The target is N-alpha-acetyltransferase 80 from a sponge of the group Heteroscleromorpha, and the sequence used may represent a single domain. The site combines the N-terminal strand and its surroundings with one face of a helix and the loop that follows, presenting both nonpolar and charged side chains.

Target sequence: MEIVRLRMRHDLRVETAQLLNSEWPRSLAARLINLEEGEGVLPCSLVLLHNDQEVVGHVRLHAVSGRSHAVLLESLLVSREWRGRGLGAKLMSAAEEYAVGLDFHTIHLSTHDKQDFYRHLGYEDGPPTSALRDCVARLNKKQQVEVLVSTHPSIIPPPPPPPPPPLPPSPTCTQRHTLTWMKKNL

The binder is a 124-residue nanobody (VHH), with this starting sequence: QVQLVESGGGLVQAGGSLRLSCAASRRLSDFFGMAWFRQAPGKEREFVAKIGNRGDFITYGDSVKGRFTISRDKGKNTVYLQMDSLKPEDTAVYYCAARSEFGVTTSHNGFDYWGQGTQVTVSS

Predicted structure:
Amino acid sequence: MEIVRLRMRHDLRVETAQLLNSEWPRSLAARLINLEEGEGVLPCSLVLLHNDQEVVGHVRLHAVSGRSHAVLLESLLVSREWRGRGLGAKLMSAAEEYAVGLDFHTIHLSTHDKQDFYRHLGYEDGPPTSALRDCVARLNKKQQVEVLVSTHPSIIPPPPPPPPPPLPPSPTCTQRHTLTWMKKNL
Amino acid sequence: QVQLVESGGGLVQAGGSLRLSCAASRRLSDFFGMAWFRQAPGKEREFVAKIGNRGDFITYGDSVKGRFTISRDKGKNTVYLQMDSLKPEDTAVYYCAARSEFGVTTSHNGFDYWGQGTQVTVSS
């Protein structure tokens, strides 16, 4: 089995969207838009492949607002038929290798019910952490995107700015008090 | 142009040791990983070891685990393979390989730069 960046396998975007929808349903069109990646190192989706063609797992890394050496890990998923084989741990190891290779120092994540899985991998309790998209929506999207892009200038033209979401009523960044926030220093 | 040059091969008695070197023409941080493969006559190329571009994330092939150690020099563009407790079955041409794109694989198809190889012969 191999783990590759989804950006390098555009032919697998639909299958990856279908895998994610099996756990977190969304319209296929919305999912495909969310899986688009610019020229940058983040956001980054990593996919686990069986026989170079079957997408059996996914994990995604995002930039963290205001922190140039940290990433937020989300959407760790292994296909149901492939679970119980340590493939989640392999995906986590690949995400850590990607982050280290690009000089990131910390991975953040949150979880409802998988705390023991992440602790076994060396994660510990940590503070709530916002992805850049959440900070850009709260404060000023252009300023947060520009700051983050300038701390990693070697790789990417800036992404186009997204439309502003109605974030003031949404508690998404700081109101997940039922979640356990975790981190690992790399 | 990327060039990888292996050295340190030779003839050694069973139970002996060798250290292979792979000199790269570019900084190791320009790659997403380096590896050693080997090929015995009449066999397919076999994964030996890999190392990440920061010196972490090391993997060994099952047949060499515990006997071989992959490492890199901090200040040089060089990856090493320390081979201890050598067996006649370790006789092969040893190849250095590198990846330009991120990926996690032990398949030789996942590596896009290759050296010319260095012969290791282990006599009984």

All structures and outcomes described here come from computational prediction rather than measurement, and real binding may differ. Residues are numbered sequentially along each chain, without an antibody numbering scheme. Each variant is made from, and compared with, the running best, which is initially the starting design.

For F57N, in CDR2, the takeaway is that predicted binding deteriorates greatly. Binder Phe57 lies against Glu96, Glu97 and Val100 of the target helix, whereas the Asn57 variant cannot be placed reliably on the target. A small polar amide probably fails to cover the surface that the ring occupies. Phe57 is retained.

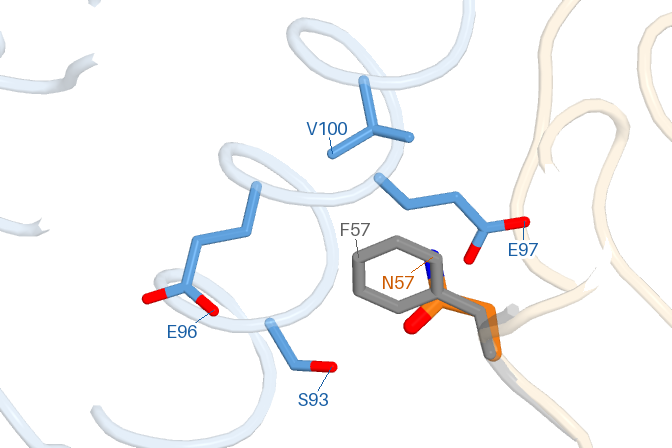
F57N, laid onto the earlier design's pose near target Glu96, Glu97 and Val100, with the old side chain in gray, the new one in orange and target residues in blue. Throughout, dashed lines are the polar contacts of just the one model drawn; some don't hold up in repeat predictions, and the text doesn't count them.

G103R, in CDR3, gives a better predicted binder. Binder Gly103 only grazes target Ile3, while Arg103 rests against target Val4. Elsewhere, binder Arg99 gains a salt bridge with target Glu97. The long side chain plausibly helps by covering a part of the N-terminal strand that glycine cannot reach. This variant becomes the running best.

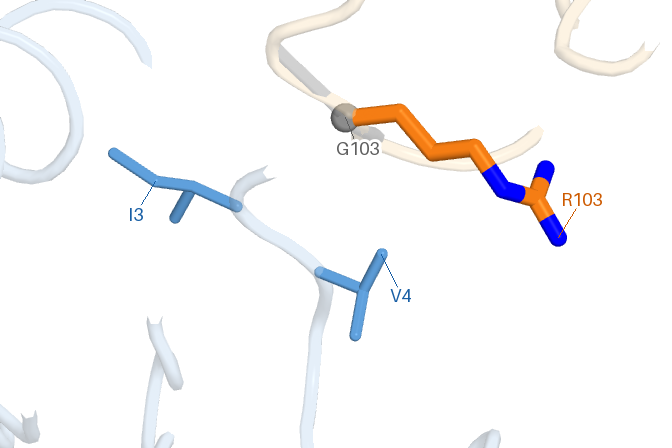
G103R beside target Ile3 and Val4.

For E101D, in CDR3, the computed call is no appreciable difference. Binder Glu101 lies against target Met8, which the shorter Asp101 scarcely reaches. Meanwhile, binder Arg54 gains contact with target Gly101 and a hydrogen bond to its backbone. Either these changes offset each other or the Met8 contact contributes little. The replacement is not kept.

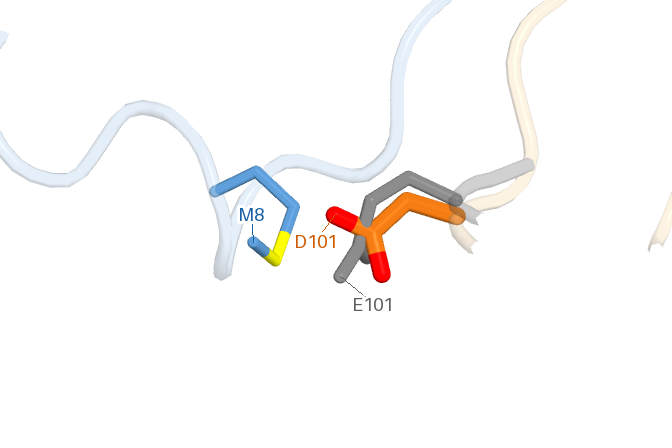
E101D beside target Met8.

The expected effect of T105L on affinity is strongly detrimental. Binder Thr105, in CDR3, touches target Glu2 and forms a hydrogen bond with it. With leucine, no dependable binding arrangement emerges. Leucine is bulkier and has no hydroxyl, which suggests that a small polar residue is better suited to this acidic neighbor. Thr105 stays.

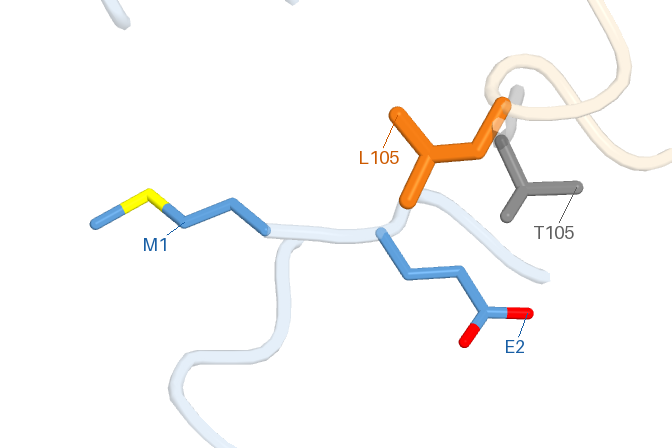
T105L near target Met1 and Glu2.

As a result of V104M, in CDR3, predicted affinity decreases. Binder Val104 forms a backbone-to-backbone hydrogen bond with target Ile3 and nestles against target Ile3 and Ala94. Met104 preserves all of this and also reaches target Ser93, so the contacts alone do not explain the decline. A compact, beta-branched residue may better support the strand-like pairing. Val104 is retained.

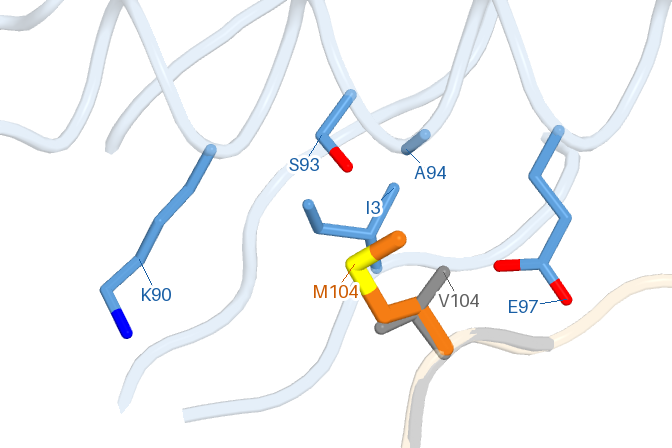
V104M among target Ile3, Lys90, Ser93, Ala94 and Glu97.

R54K, in CDR2, is modelled as a better binder. In the running best, binder Arg54 leans on target Val100 and hydrogen-bonds to its backbone. Lys54 still leans on Val100 but exchanges the hydrogen bond for a salt bridge with target Asp103, in the loop beyond the helix. Both side chains are positive, so the gain probably reflects where the charge is placed. The running best now carries G103R and R54K.

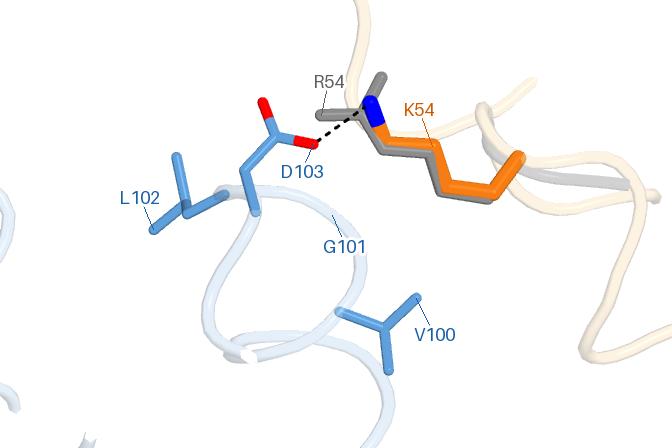
R54K near target Val100, Gly101, Leu102 and Asp103.

The call on F102M, in CDR3, is much worse predicted binding. Binder Phe102 sits among target Leu46, Ala94, Glu97 and Tyr98, a largely nonpolar patch, and the Met102 variant has no well-defined position on the target. Methionine is also hydrophobic, so the patch appears to need the breadth and rigidity of the ring as well. The variant is discarded.

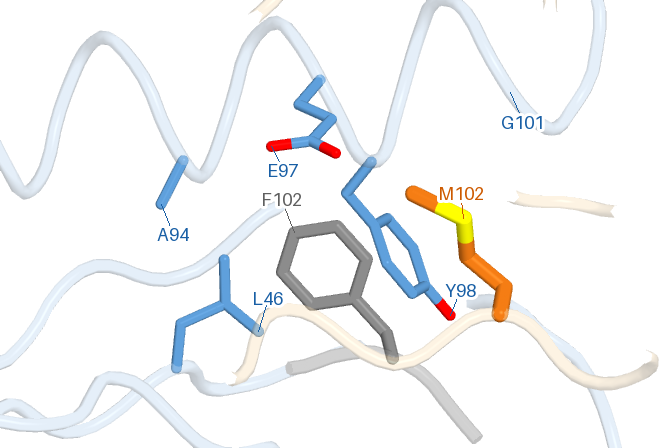
F102M among target Leu46, Ala94, Glu97 and Tyr98.

The computed effect of F57N, now made alongside G103R and R54K, is again strongly detrimental to affinity. This time the complex can be interpreted: binder Asn57 touches target Glu97 but loses the contacts that Phe57 makes with target Glu96 and Val100. This supports the inference that broad coverage of the helix matters, even after gains elsewhere. Phe57 stays.

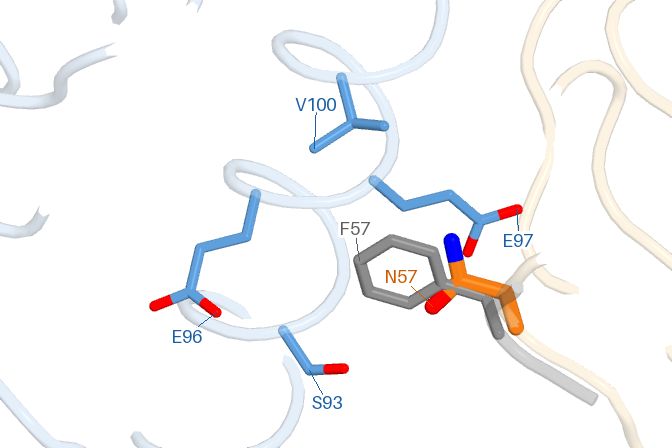
F57N near target Ser93, Glu96, Glu97 and Val100.

With F102I, the takeaway is a sharp deterioration in expected binding. Once isoleucine replaces the binder's ring at target Leu46, Ala94, Glu97 and Tyr98, the arrangement of the complex becomes uncertain. A shorter, branched hydrocarbon seems no more able to fill this patch than flexible methionine. The running best is unchanged.

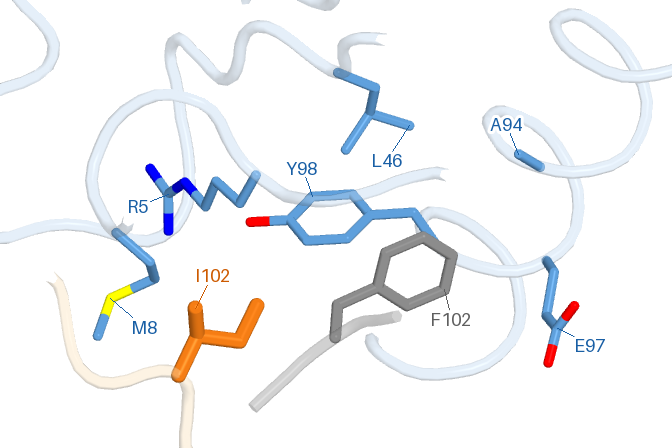
F102I, laid onto the earlier design's pose, among target Leu46, Ala94, Glu97 and Tyr98.

Following G52N, in CDR2, predicted affinity roughly holds. Binder Gly52 has no consistent contact with the target, and Asn52 only brushes target Glu97 and Val100. There appears to be room for a side chain here, although this one adds no firm interaction. The replacement is not carried forward.

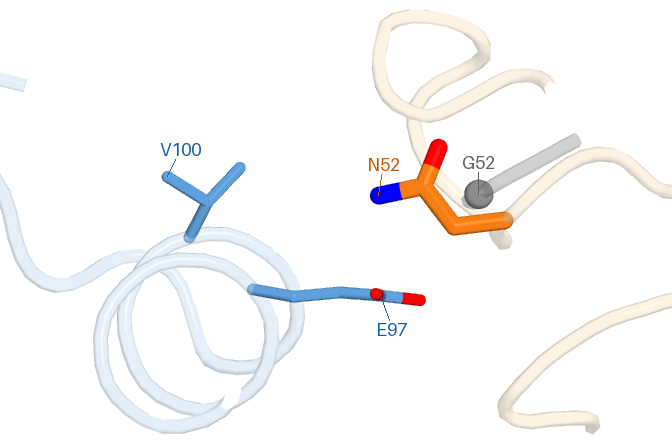
G52N near target Glu97 and Val100.

F57W brings essentially no change in modelled binding. Binder Trp57 covers target Glu96, Glu97 and Val100 as phenylalanine does, and adds hydrogen bonding to target Ser93, including its backbone. Taken with F57N, this suggests that aromatic coverage is the main requirement, and that added hydrogen bonds need not give a net benefit. Phe57 remains in the running best.

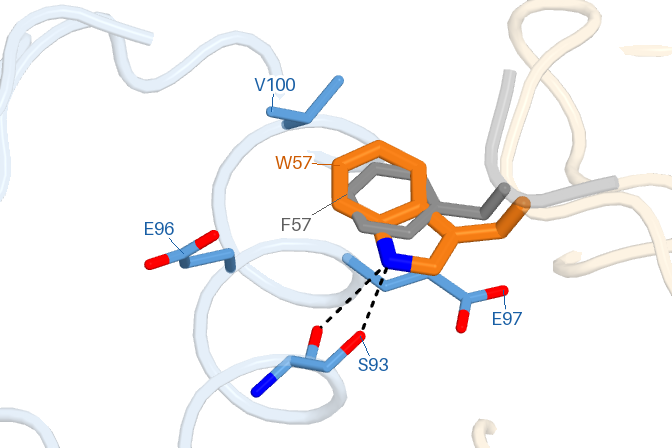
F57W near target Ser93, Glu96, Glu97 and Val100.

For V104W, the call is worse predicted binding. Binder Trp104 keeps the backbone hydrogen bond and the contact with target Ile3, but loses valine's contact with target Ala94. Since both larger replacements fare worse, the space between the target's strand and helix probably suits a compact side chain. Val104 stays.

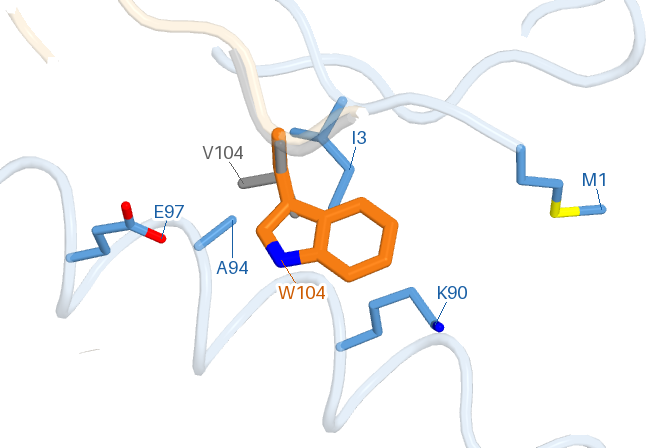
V104W among target Met1, Ile3, Lys90, Ala94 and Glu97.

The predicted effect of F102P on affinity is severely detrimental. Proline removes the binder's ring from target Leu46, Ala94, Glu97 and Tyr98, and no trustworthy placement of the nanobody results. It may also distort the CDR3 backbone, but loss of the aromatic ring is the simplest explanation shared with the methionine and isoleucine variants. Phe102 is retained.

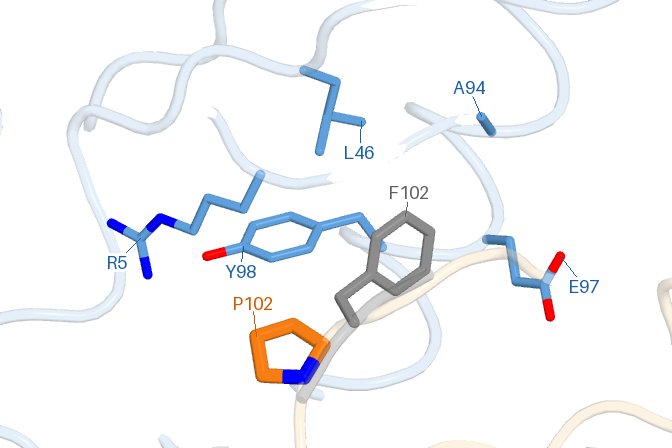
F102P among target Leu46, Ala94, Glu97 and Tyr98.

As a result of R99L, in CDR3, computed affinity increases. Binder Arg99 forms a salt bridge with target Glu97, whereas Leu99 makes no persistent contact with the target. However, binder Lys50 regains the salt bridge with Glu97 that it has in the starting design. One reading is that the two positive residues compete for the same carboxylate and Lys50 is the more favorable partner, although an effect on loop shape is also possible. R99L joins the running best.

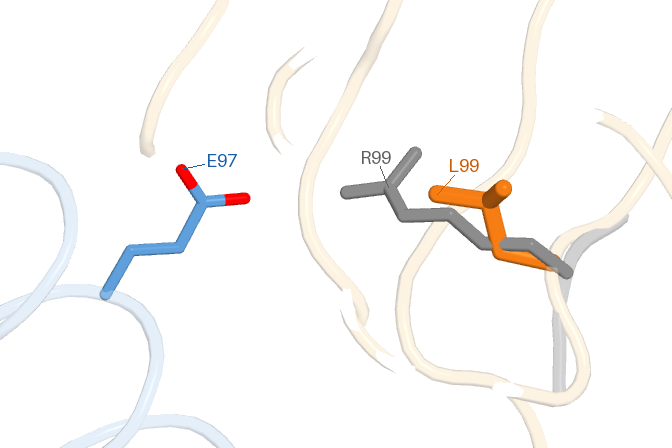
R99L near target Glu97.

For S100V, in CDR3, the takeaway is that predicted binding holds about steady. Neither serine nor valine at this binder position engages the target consistently. Target Gly101 gains a contact with binder Phe32 and loses one with binder Lys54, which suggests a minor rearrangement with little net effect. The replacement is not kept.

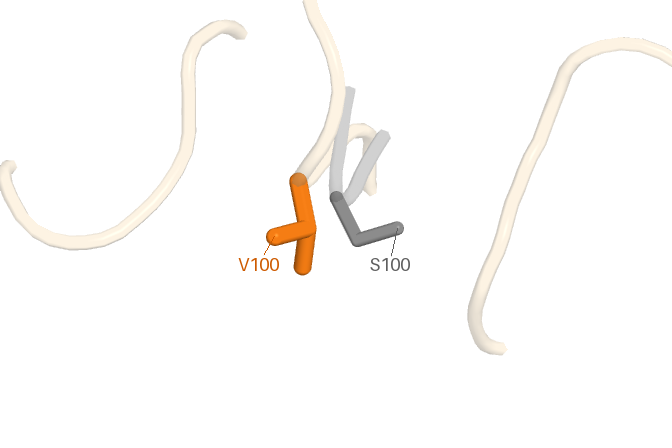
S100V, with no target residue close enough to be drawn.

The best design overall carries R54K, R99L and G103R. It is predicted to bind far better than the starting design, and its interface is modelled with confidence.

Final sequence: QVQLVESGGGLVQAGGSLRLSCAASRRLSDFFGMAWFRQAPGKEREFVAKIGNKGDFITYGDSVKGRFTISRDKGKNTVYLQMDSLKPEDTAVYYCAALSEFRVTTSHNGFDYWGQGTQVTVSS

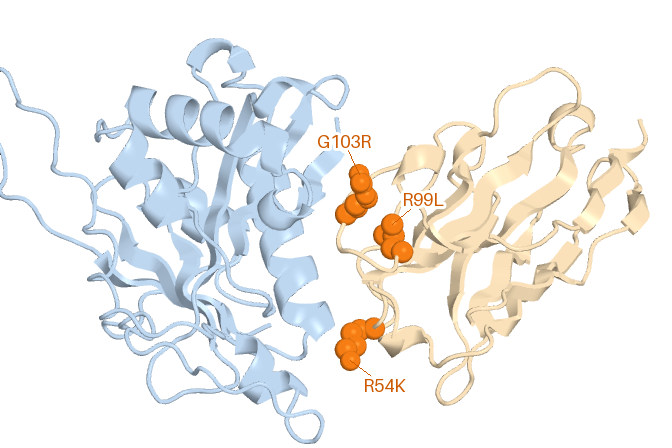
The whole final complex, with the target in pale blue, the binder in pale orange and the side chains that differ from the start as orange spheres.

Against this target, the predictions favor aromatic side chains at binder positions 102 and 57. Phe102 fills the patch formed by target Leu46, Ala94, Glu97 and Tyr98, while either phenylalanine or tryptophan at 57 covers target Glu96, Glu97 and Val100. Along the N-terminal strand, they favor a compact Val104 paired with the backbone of target Ile3, a Thr105 hydrogen-bonded to target Glu2, and an Arg103 that lies on target Val4 and, in the final complex, forms a salt bridge with Glu2.

They also favor well-placed positive charge, with binder Lys54 meeting target Asp103 and binder Lys50 meeting target Glu97, and with leucine preferred over a potentially competing arginine at binder position 99. Binder positions 52, 100 and 101 tolerate the replacements tried, without clear benefit. The changes to avoid in the binder, by these predictions, are removing the ring at 57 or 102, enlarging the side chain at 104, and exchanging Thr105 for a bulkier nonpolar residue.